Designing an Antibody Fv Against a Rhodanese Domain

The starting design is an antibody Fv set against helices and loops of a rhodanese domain-containing protein from Bacteroidota. All structures and binding changes here come from computation, not measurement.

Target sequence: MPLLEKQNKSVIEDVNVEKFSTLIAEKKVQLLDVRTPEEWQEGIINEAIKMNYYDDNFSEQLKTLNKNEPIYVYCKSGNRSRKAATQMEEMGFTKIYNLVGGFSAWRGAAKNVSK

Starting design: VH: QVQLQESGPGLVKPSETLSLTCTVSGGSVSSTSYEWGWIRQPPGKGLEWIGSIFRGRFTDYNPSLKSRVTISVDTSKNQFSLKMNSMTAADTAVYYCARIKKYSSGDGSGRNGLYVQYWGQGTLVTVSS VL: QSALTQPPSVSGAPGQRVAISCTGSSANIGGGYYVHWYQQLPRTAPKLLIYGASKRPSGVPDRFSGSQSGTSASLVITGLQPEDEADYFCQSTDDSNDALVFGTGTKVTVL

Folding the sequences together gives this model.
Amino acid sequence: MPLLEKQNKSVIEDVNVEKFSTLIAEKKVQLLDVRTPEEWQEGIINEAIKMNYYDDNFSEQLKTLNKNEPIYVYCKSGNRSRKAATQMEEMGFTKIYNLVGGFSAWRGAAKNVSK
Amino acid sequence: QVQLQESGPGLVKPSETLSLTCTVSGGSVSSTSYEWGWIRQPPGKGLEWIGSIFRGRFTDYNPSLKSRVTISVDTSKNQFSLKMNSMTAADTAVYYCARIKKYSSGDGSGRNGLYVQYWGQGTLVTVSS
Amino acid sequence: QSALTQPPSVSGAPGQRVAISCTGSSANIGGGYYVHWYQQLPRTAPKLLIYGASKRPSGVPDRFSGSQSGTSASLVITGLQPEDEADYFCQSTDDSNDALVFGTGTKVTVL
Repeated sequence: MPLLEKQNKSVIEDVNVEKFSTLIAEKKVQLLDVRTPEEWQEGIINEAIKMNYYDDNFSEQLKTLNKNEPIYVYCKSGNRSRKAATQMEEMGFTKIYNLVGGFSAWRGAAKNVSK
Repeated sequence: QVQLQESGPGLVKPSETLSLTCTVSGGSVSSTSYEWGWIRQPPGKGLEWIGSIFRGRFTDYNPSLKSRVTISVDTSKNQFSLKMNSMTAADTAVYYCARIKKYSSGDGSGRNGLYVQYWGQGTLVTVSS
Repeated sequence: QSALTQPPSVSGAPGQRVAISCTGSSANIGGGYYVHWYQQLPRTAPKLLIYGASKRPSGVPDRFSGSQSGTSASLVITGLQPEDEADYFCQSTDDSNDALVFGTGTKVTVL
């Protein structure tokens, strides 16, 4: 595992923009934007739930999510969201999709954003 | 109260692998509140972040060094370690281990980030034939 | 990853005021990341001096102050003392990979 410790069954899946876009388009999903408030001003994906990864109460905010439903998480570049995914896996979330390349890759692929 | 102490060889031959260990006392390497990192400083020069490890599992590396760096944690010894392959004279530096903390303003301003709360004492690594 | 830009050196007489600039970009300071400052006395490890742009840890005198606006930050030392002669580094976070990004460093000389 080039970026992660070996795991026998990881619930985290890193996906590219096209797969992420397809996955979040099917139904209302738990889509999580873990960027900063200043980054949210530039737009968000769909109706993403905003939870700043750097917030002191980030761990408490994650408890409001349904651990038995998939989480779709992104940040600017994919790093903060991968750290958030690692934390969610430890908290017992059962499936987590992380957007590789983050919001930057989403914008680079000319995907729609919301304000 | 938390103390960080680097250990490892002071001299490494070109092309060999550097292996350094940081022993943490007064705190736990498993803490969910911190990241654990390595930073280096060539003699008379500035500071360069090498990489960090979060919760013993997620690593993040300086892109310029990523291909030859591995950071790991040994929770049973309360230590974290740096391995750096293919050492050259350009890697001669003082190596610091570090405890890295998230900053939150507490006022919801959204200007946040990471900072080095505690530094180890540093250990000089010289790469010489 | 790009470094934050600082002047190489500043100097002042005892009692004077010196200021150290730290210039970044939209990928770090301008992207919502705070600036932190470290003091490195000769032949020692760096030590946290200012965090969160302007906060002083316990034990840091109030003659050290920090501020930040836009893509830049500033460290000000008033009442300059001989023991303030050191290297000073600013630091922020790069949002592309959560890297710690250090400034180029400023040597403060007390005349």

Numbering runs sequentially along each chain. Residues marked HC (heavy chain) or LC (light chain) are the binder's; all others are the target's.

CDR-H2 lies along the helix spanning Arg82 to Glu90, CDR-H3 and CDR-L1 gather around Tyr54, and CDR-L3 reaches Lys76, Ser77 and Asn79. Each mutant is compared with the parent sequence, the best design so far.

1. Any binding penalty from HC G56S + HC Y115V? Neither HC Gly56 in CDR-H2 nor HC Tyr115 in CDR-H3 keeps steady contact with the target. Prediction: None, and no bonus either. The new side chains also make no lasting contact, which probably explains the tie. The parent sequence stays.

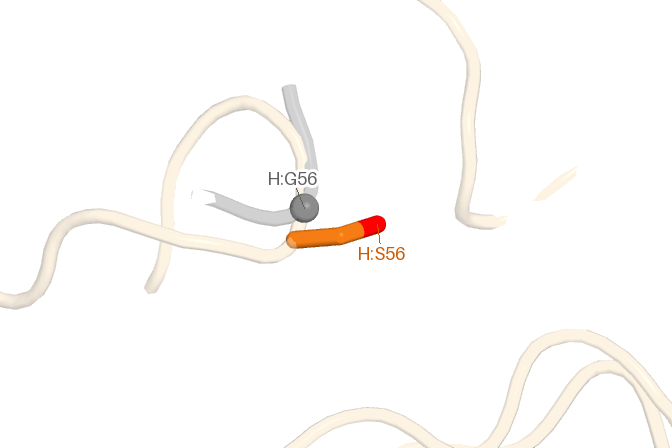
HC G56S, with no target residue near enough to draw; close-ups show old side chains gray, new ones orange and target residues blue. Dashes in these pictures mark polar contacts in a single prediction; the discussion ignores those that don't recur across predictions.

2. Might HC S109M + LC D95L be expected to bind more poorly? HC Ser109 in CDR-H3 has no steady partner. LC Asp95 in CDR-L3 forms a salt bridge with Lys76 but sits near the like-charged Glu39. Prediction: No; binding should be similar. The methionine grazes Pro37, the leucine rests against Glu39, and LC Asp98 loses its bridge to Lys83. Relieved repulsion may offset the lost bridges. Neither replacement is kept.

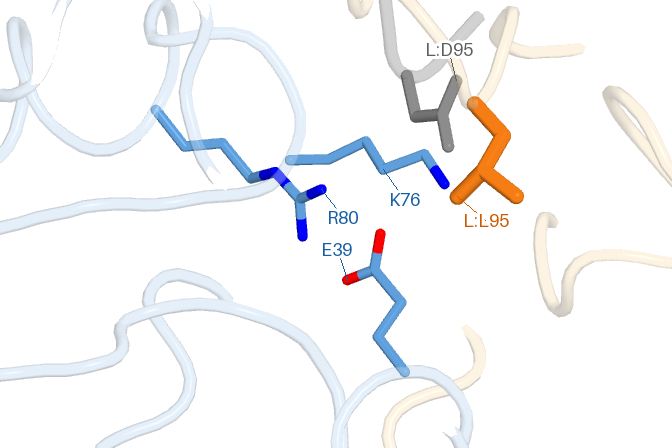
LC D95L beside Glu39, Lys76 and Arg80.

3. Could you tell me whether HC S104K + LC G32F tends to improve or spoil binding? HC Ser104 in CDR-H3 brushes Tyr54 and Asp55, while LC Gly32 in CDR-L1 hydrogen-bonds to Glu38 through its backbone. Prediction: It tends to spoil it. No reliable placement emerges, and the pair is dropped. Either larger side chain might crowd its loop.

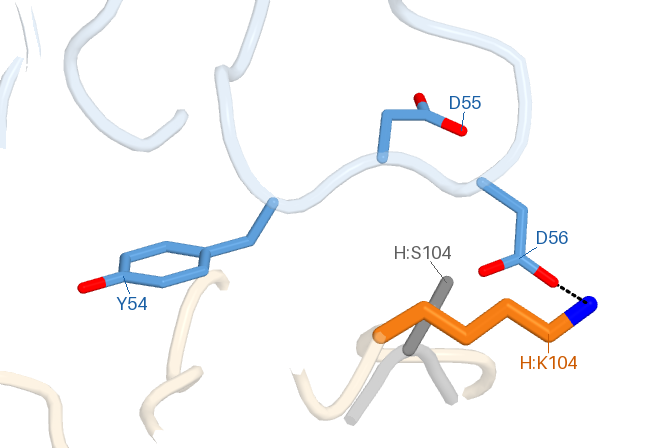
HC S104K beside Tyr54, Asp55 and Asp56.

4. What does HC E35D + LC G31E + LC D95L do to predicted affinity? HC Glu35 in CDR-H1 bridges to Lys83, LC Gly31 in CDR-L1 skims Glu38, and LC Asp95 pairs with Lys76. Prediction: Reduces it. The docking becomes uncertain, and the parent sequence stands. A new acid near Glu38 could be repelled, but no single replacement can be blamed.

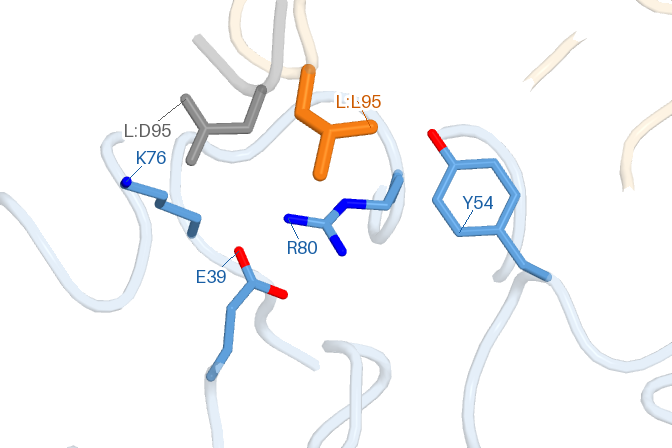
LC D95L with Glu39, Tyr54, Lys76 and Arg80.

5. Would you expect HC R55Q + HC F58P + LC D95M to loosen the binder's hold? In CDR-H2, HC Arg55 lies against Gln87 and bridges to Glu90, while HC Phe58 covers Arg82 and Lys83. LC Asp95 holds Lys76. Prediction: Yes, it loosens. The mutant has no dependable binding mode and is discarded. It removes charged partners and an aromatic face, and proline may distort the loop.

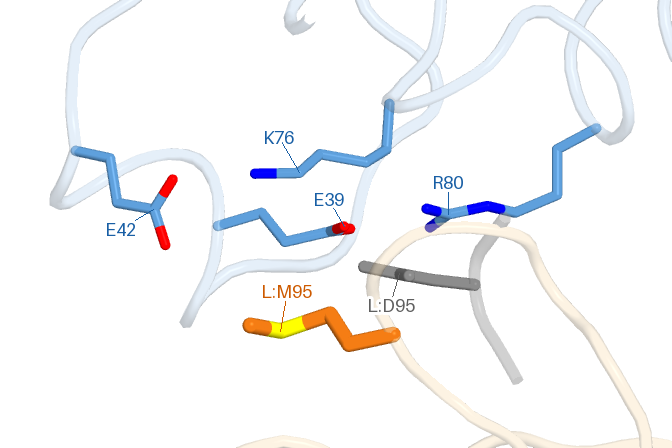
LC D95M with Glu39, Glu42, Lys76 and Arg80.

6. Would HC S109K + LC D95S be worth keeping? HC Ser109 has no regular contact, and LC Asp95 sits between the attracting Lys76 and the repelling Glu39. Prediction: Yes, binding improves, and this becomes the parent sequence. The lysine grazes Pro37 and Asn52; the serine lightly meets Glu39, Lys76 and Arg80. Less repulsion from Glu39 may help, but the contacts do not explain the gain well: LC Ser96 loses its bond to Ser77, and LC Asp98 its bonds to Tyr54 and Lys83.

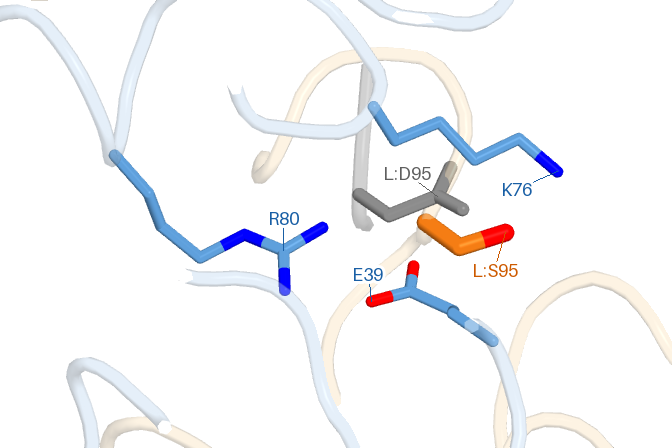
LC D95S beside Glu39, Lys76 and Arg80.

7. Any binding penalty from LC S95E + LC N97I? LC Ser95 lightly touches Glu39, Lys76 and Arg80, and its CDR-L3 neighbour LC Asn97 brushes Ser77 and Asn79. Prediction: Yes, a large one. The complex cannot be placed with confidence, and both replacements are rejected. Glutamate may revive the repulsion from Glu39, while isoleucine may suit its polar surroundings poorly.

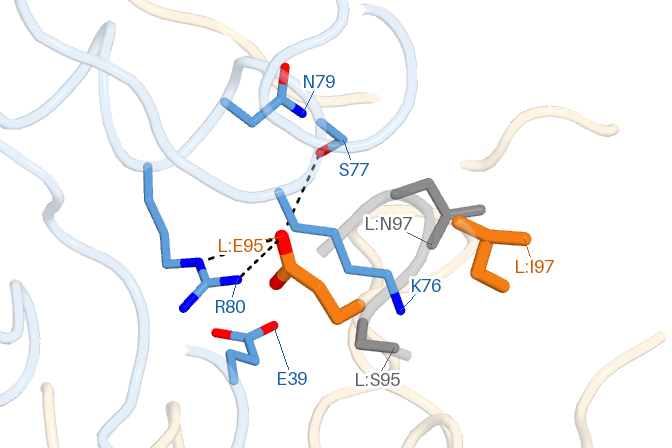
LC S95E + LC N97I with Glu39, Lys76, Ser77, Asn79 and Arg80.

8. Might HC R55Y + HC G108M + HC G110E be expected to bind more poorly? HC Arg55 contacts Thr86 and Gln87 and bridges to Glu90. In CDR-H3, HC Gly108 skims Asp55, and HC Gly110 skims Pro37, Glu38 and Asn52. Prediction: Yes, poorer binding is expected. Tyrosine rests on Thr86 and Glu90 without the salt bridge, and the methionine and glutamate find no steady partners. These losses plausibly outweigh a new bridge from HC Asp60 to Lys83. The parent sequence remains.

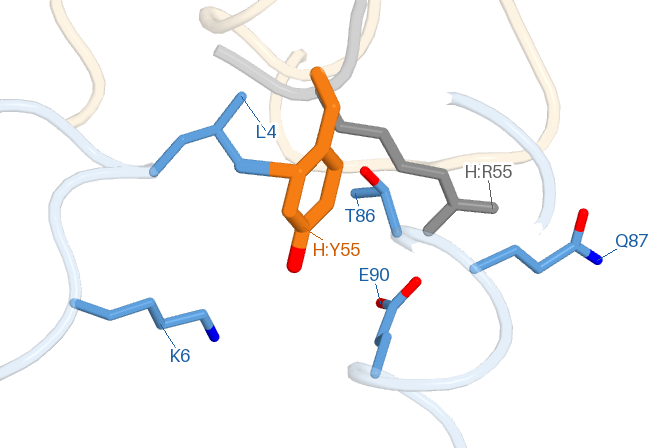
HC R55Y with Leu4, Lys6, Thr86, Gln87 and Glu90.

9. Does HC G110T + LC G32K tend to improve or spoil binding? Both glycines lightly touch Glu38, and HC Gly110 also borders Pro37 and Asn52. Prediction: It tends to spoil it badly. No trustworthy arrangement appears, so neither is kept. Although lysine could complement Glu38, these loops may need glycine's small size or flexibility.

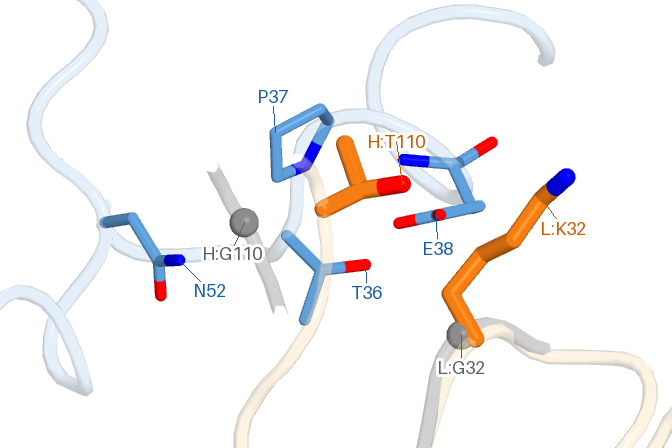
HC G110T + LC G32K overlaid on the parent complex, with Thr36, Pro37, Glu38 and Asn52.

10. Excuse the basic question, but what does HC N112S + LC S96D do to computed affinity? HC Asn112 in CDR-H3 sits against Thr36 and Tyr54 and hydrogen-bonds to Asn52. LC Ser96 in CDR-L3 just reaches Ser77. Prediction: Raises it, and both are carried forward. The serine retains the Asn52 bond and Tyr54 contact, while the aspartate bridges to Lys76, perhaps restoring that pairing with less interference from Glu39. HC Ser104 also gains a bond to Asp55.

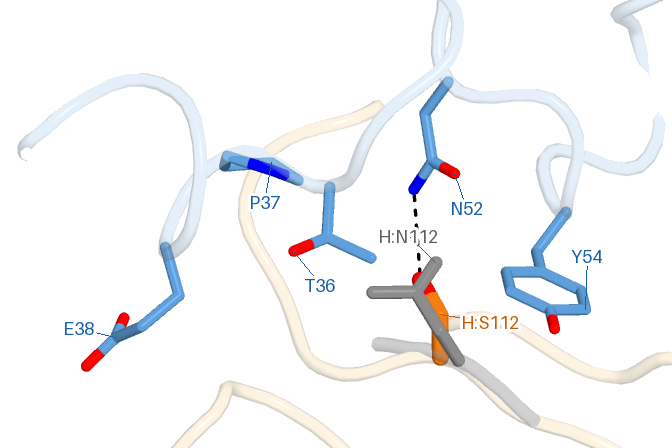
HC N112S with Thr36, Pro37, Glu38, Asn52 and Tyr54.

11. Would you expect HC R55L + HC G113L to loosen the hold? HC Arg55 spans Thr86, Gln87 and its salt-bridge partner Glu90; HC Gly113 in CDR-H3 grazes Tyr54. Prediction: Yes, greatly. The binder's position is left unresolved, and the mutant is set aside. Leucine cannot pair with Glu90, and added bulk beside Tyr54 may also hurt.

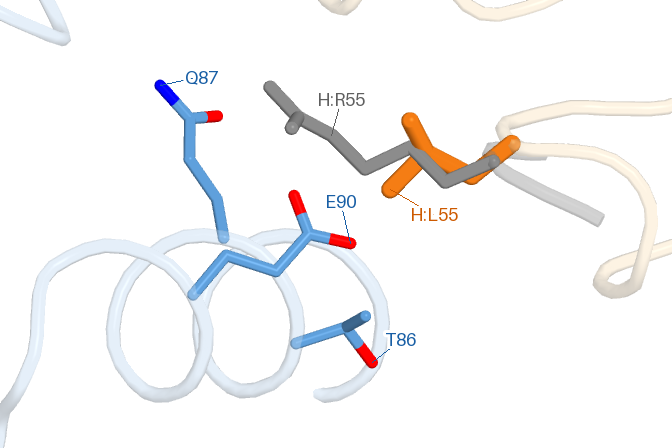
HC R55L beside Thr86, Gln87 and Glu90.

12. If HC F58W + HC Y115V were adopted, would binding benefit? HC Phe58 lies against Asn79, Arg82 and Lys83, while HC Tyr115 has no steady contact. Prediction: Yes, and both join the parent sequence. Tryptophan covers Arg82 and Thr86, and HC Asp60 gains a bridge to Lys83. The valine still has no partner, as in mutant 1. The broader ring may fit the helix better, though it is never tested alone.

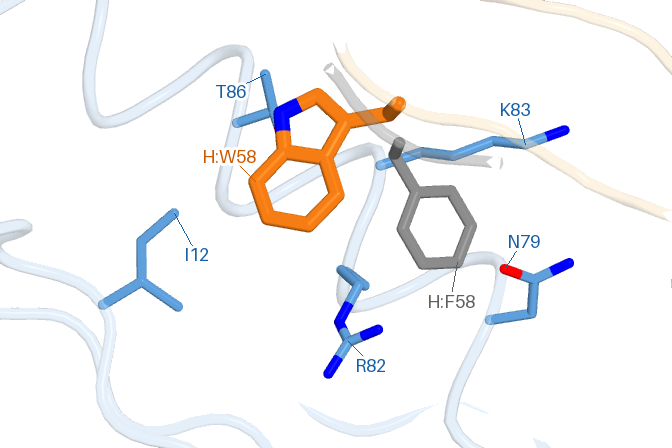
HC F58W with Ile12, Asn79, Arg82, Lys83 and Thr86.

13. Any binding penalty from HC S104V + LC G31V? HC Ser104 now rests on Asp55 and hydrogen-bonds to Asp56, and the LC Gly31 backbone bonds to Thr36. Prediction: Yes, a penalty. The valines only brush Asp56 and Glu38, respectively. The binder shifts, and HC Arg55 loses Glu90, which HC Thr32 picks up. The lost polar bonds probably matter, and the parent sequence is retained.

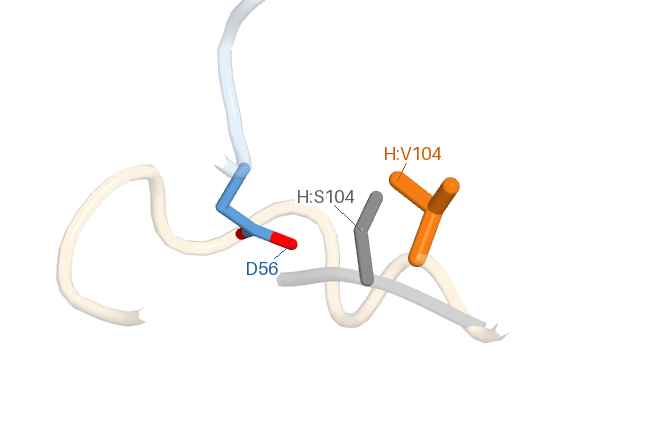
HC S104V near Asp56, with the parent overlaid on the mutant complex.

14. Might HC T32G + HC E35D + LC Y33R be expected to bind more poorly? In CDR-H1, HC Thr32 has no steady contact and HC Glu35 only grazes Tyr53 and Lys83. LC Tyr33 in CDR-L1 sits against Thr36 and Tyr54 and hydrogen-bonds to Arg80. Prediction: No; it is expected to bind better, and all three are kept. The glycine makes no lasting contact, the aspartate bridges to Lys83, and the arginine bridges to Glu39 despite the nearby Arg80. HC Asp60 gains a bridge to Arg82, and HC Lys101 one to Asp56. Better charge matching is a likely reason, though HC E35D also appears in the poorer mutant 4, so context may matter.

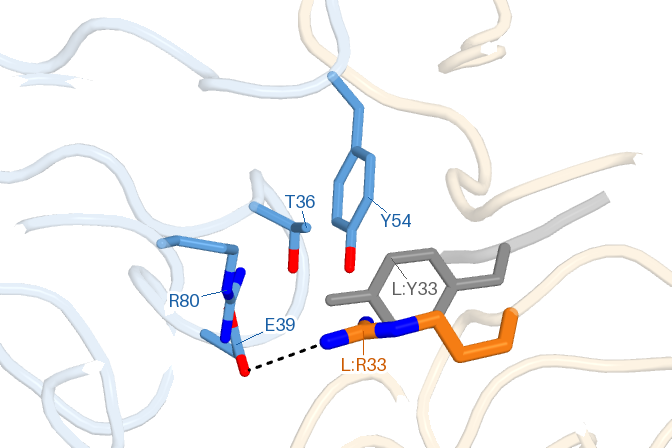
LC Y33R with Thr36, Glu39, Tyr54 and Arg80.

Mutant 14 is the best design overall, combining the replacements from mutants 6, 10, 12 and 14. It has a confidently modelled interface and is predicted to bind far better than the start.

Final design: VH: QVQLQESGPGLVKPSETLSLTCTVSGGSVSSGSYDWGWIRQPPGKGLEWIGSIFRGRWTDYNPSLKSRVTISVDTSKNQFSLKMNSMTAADTAVYYCARIKKYSSGDGKGRSGLVVQYWGQGTLVTVSS VL: QSALTQPPSVSGAPGQRVAISCTGSSANIGGGRYVHWYQQLPRTAPKLLIYGASKRPSGVPDRFSGSQSGTSASLVITGLQPEDEADYFCQSTDSDNDALVFGTGTKVTVL

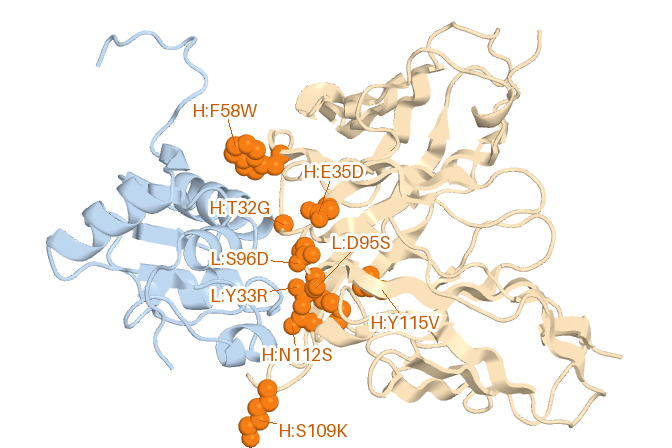
The final complex, with the target pale blue, the binder pale orange and changed side chains as orange spheres.

What does this target want? The predictions favor matched charges around aromatic packing. HC Asp35 and HC Asp60 meet Lys83, with HC Asp60 also reaching Arg82; LC Asp96 meets Lys76, and LC Asp98 meets Arg80. The target's acids take basic partners: HC Arg55 for Glu90, HC Arg57 for Glu89, HC Lys101 for Asp56 and LC Arg33 for Glu39. HC Phe54 and HC Trp58 cover the helix around Lys83, while HC Lys102 and HC Leu114 enclose Tyr54. Small polar side chains suit HC 104, HC 112 and LC 95.

With the caution that replacements always come in groups, the predictions argue against removing HC Arg55, putting an acid at LC 95 beside Glu39, or enlarging the glycines at LC 31, LC 32, HC 108, HC 110 and HC 113.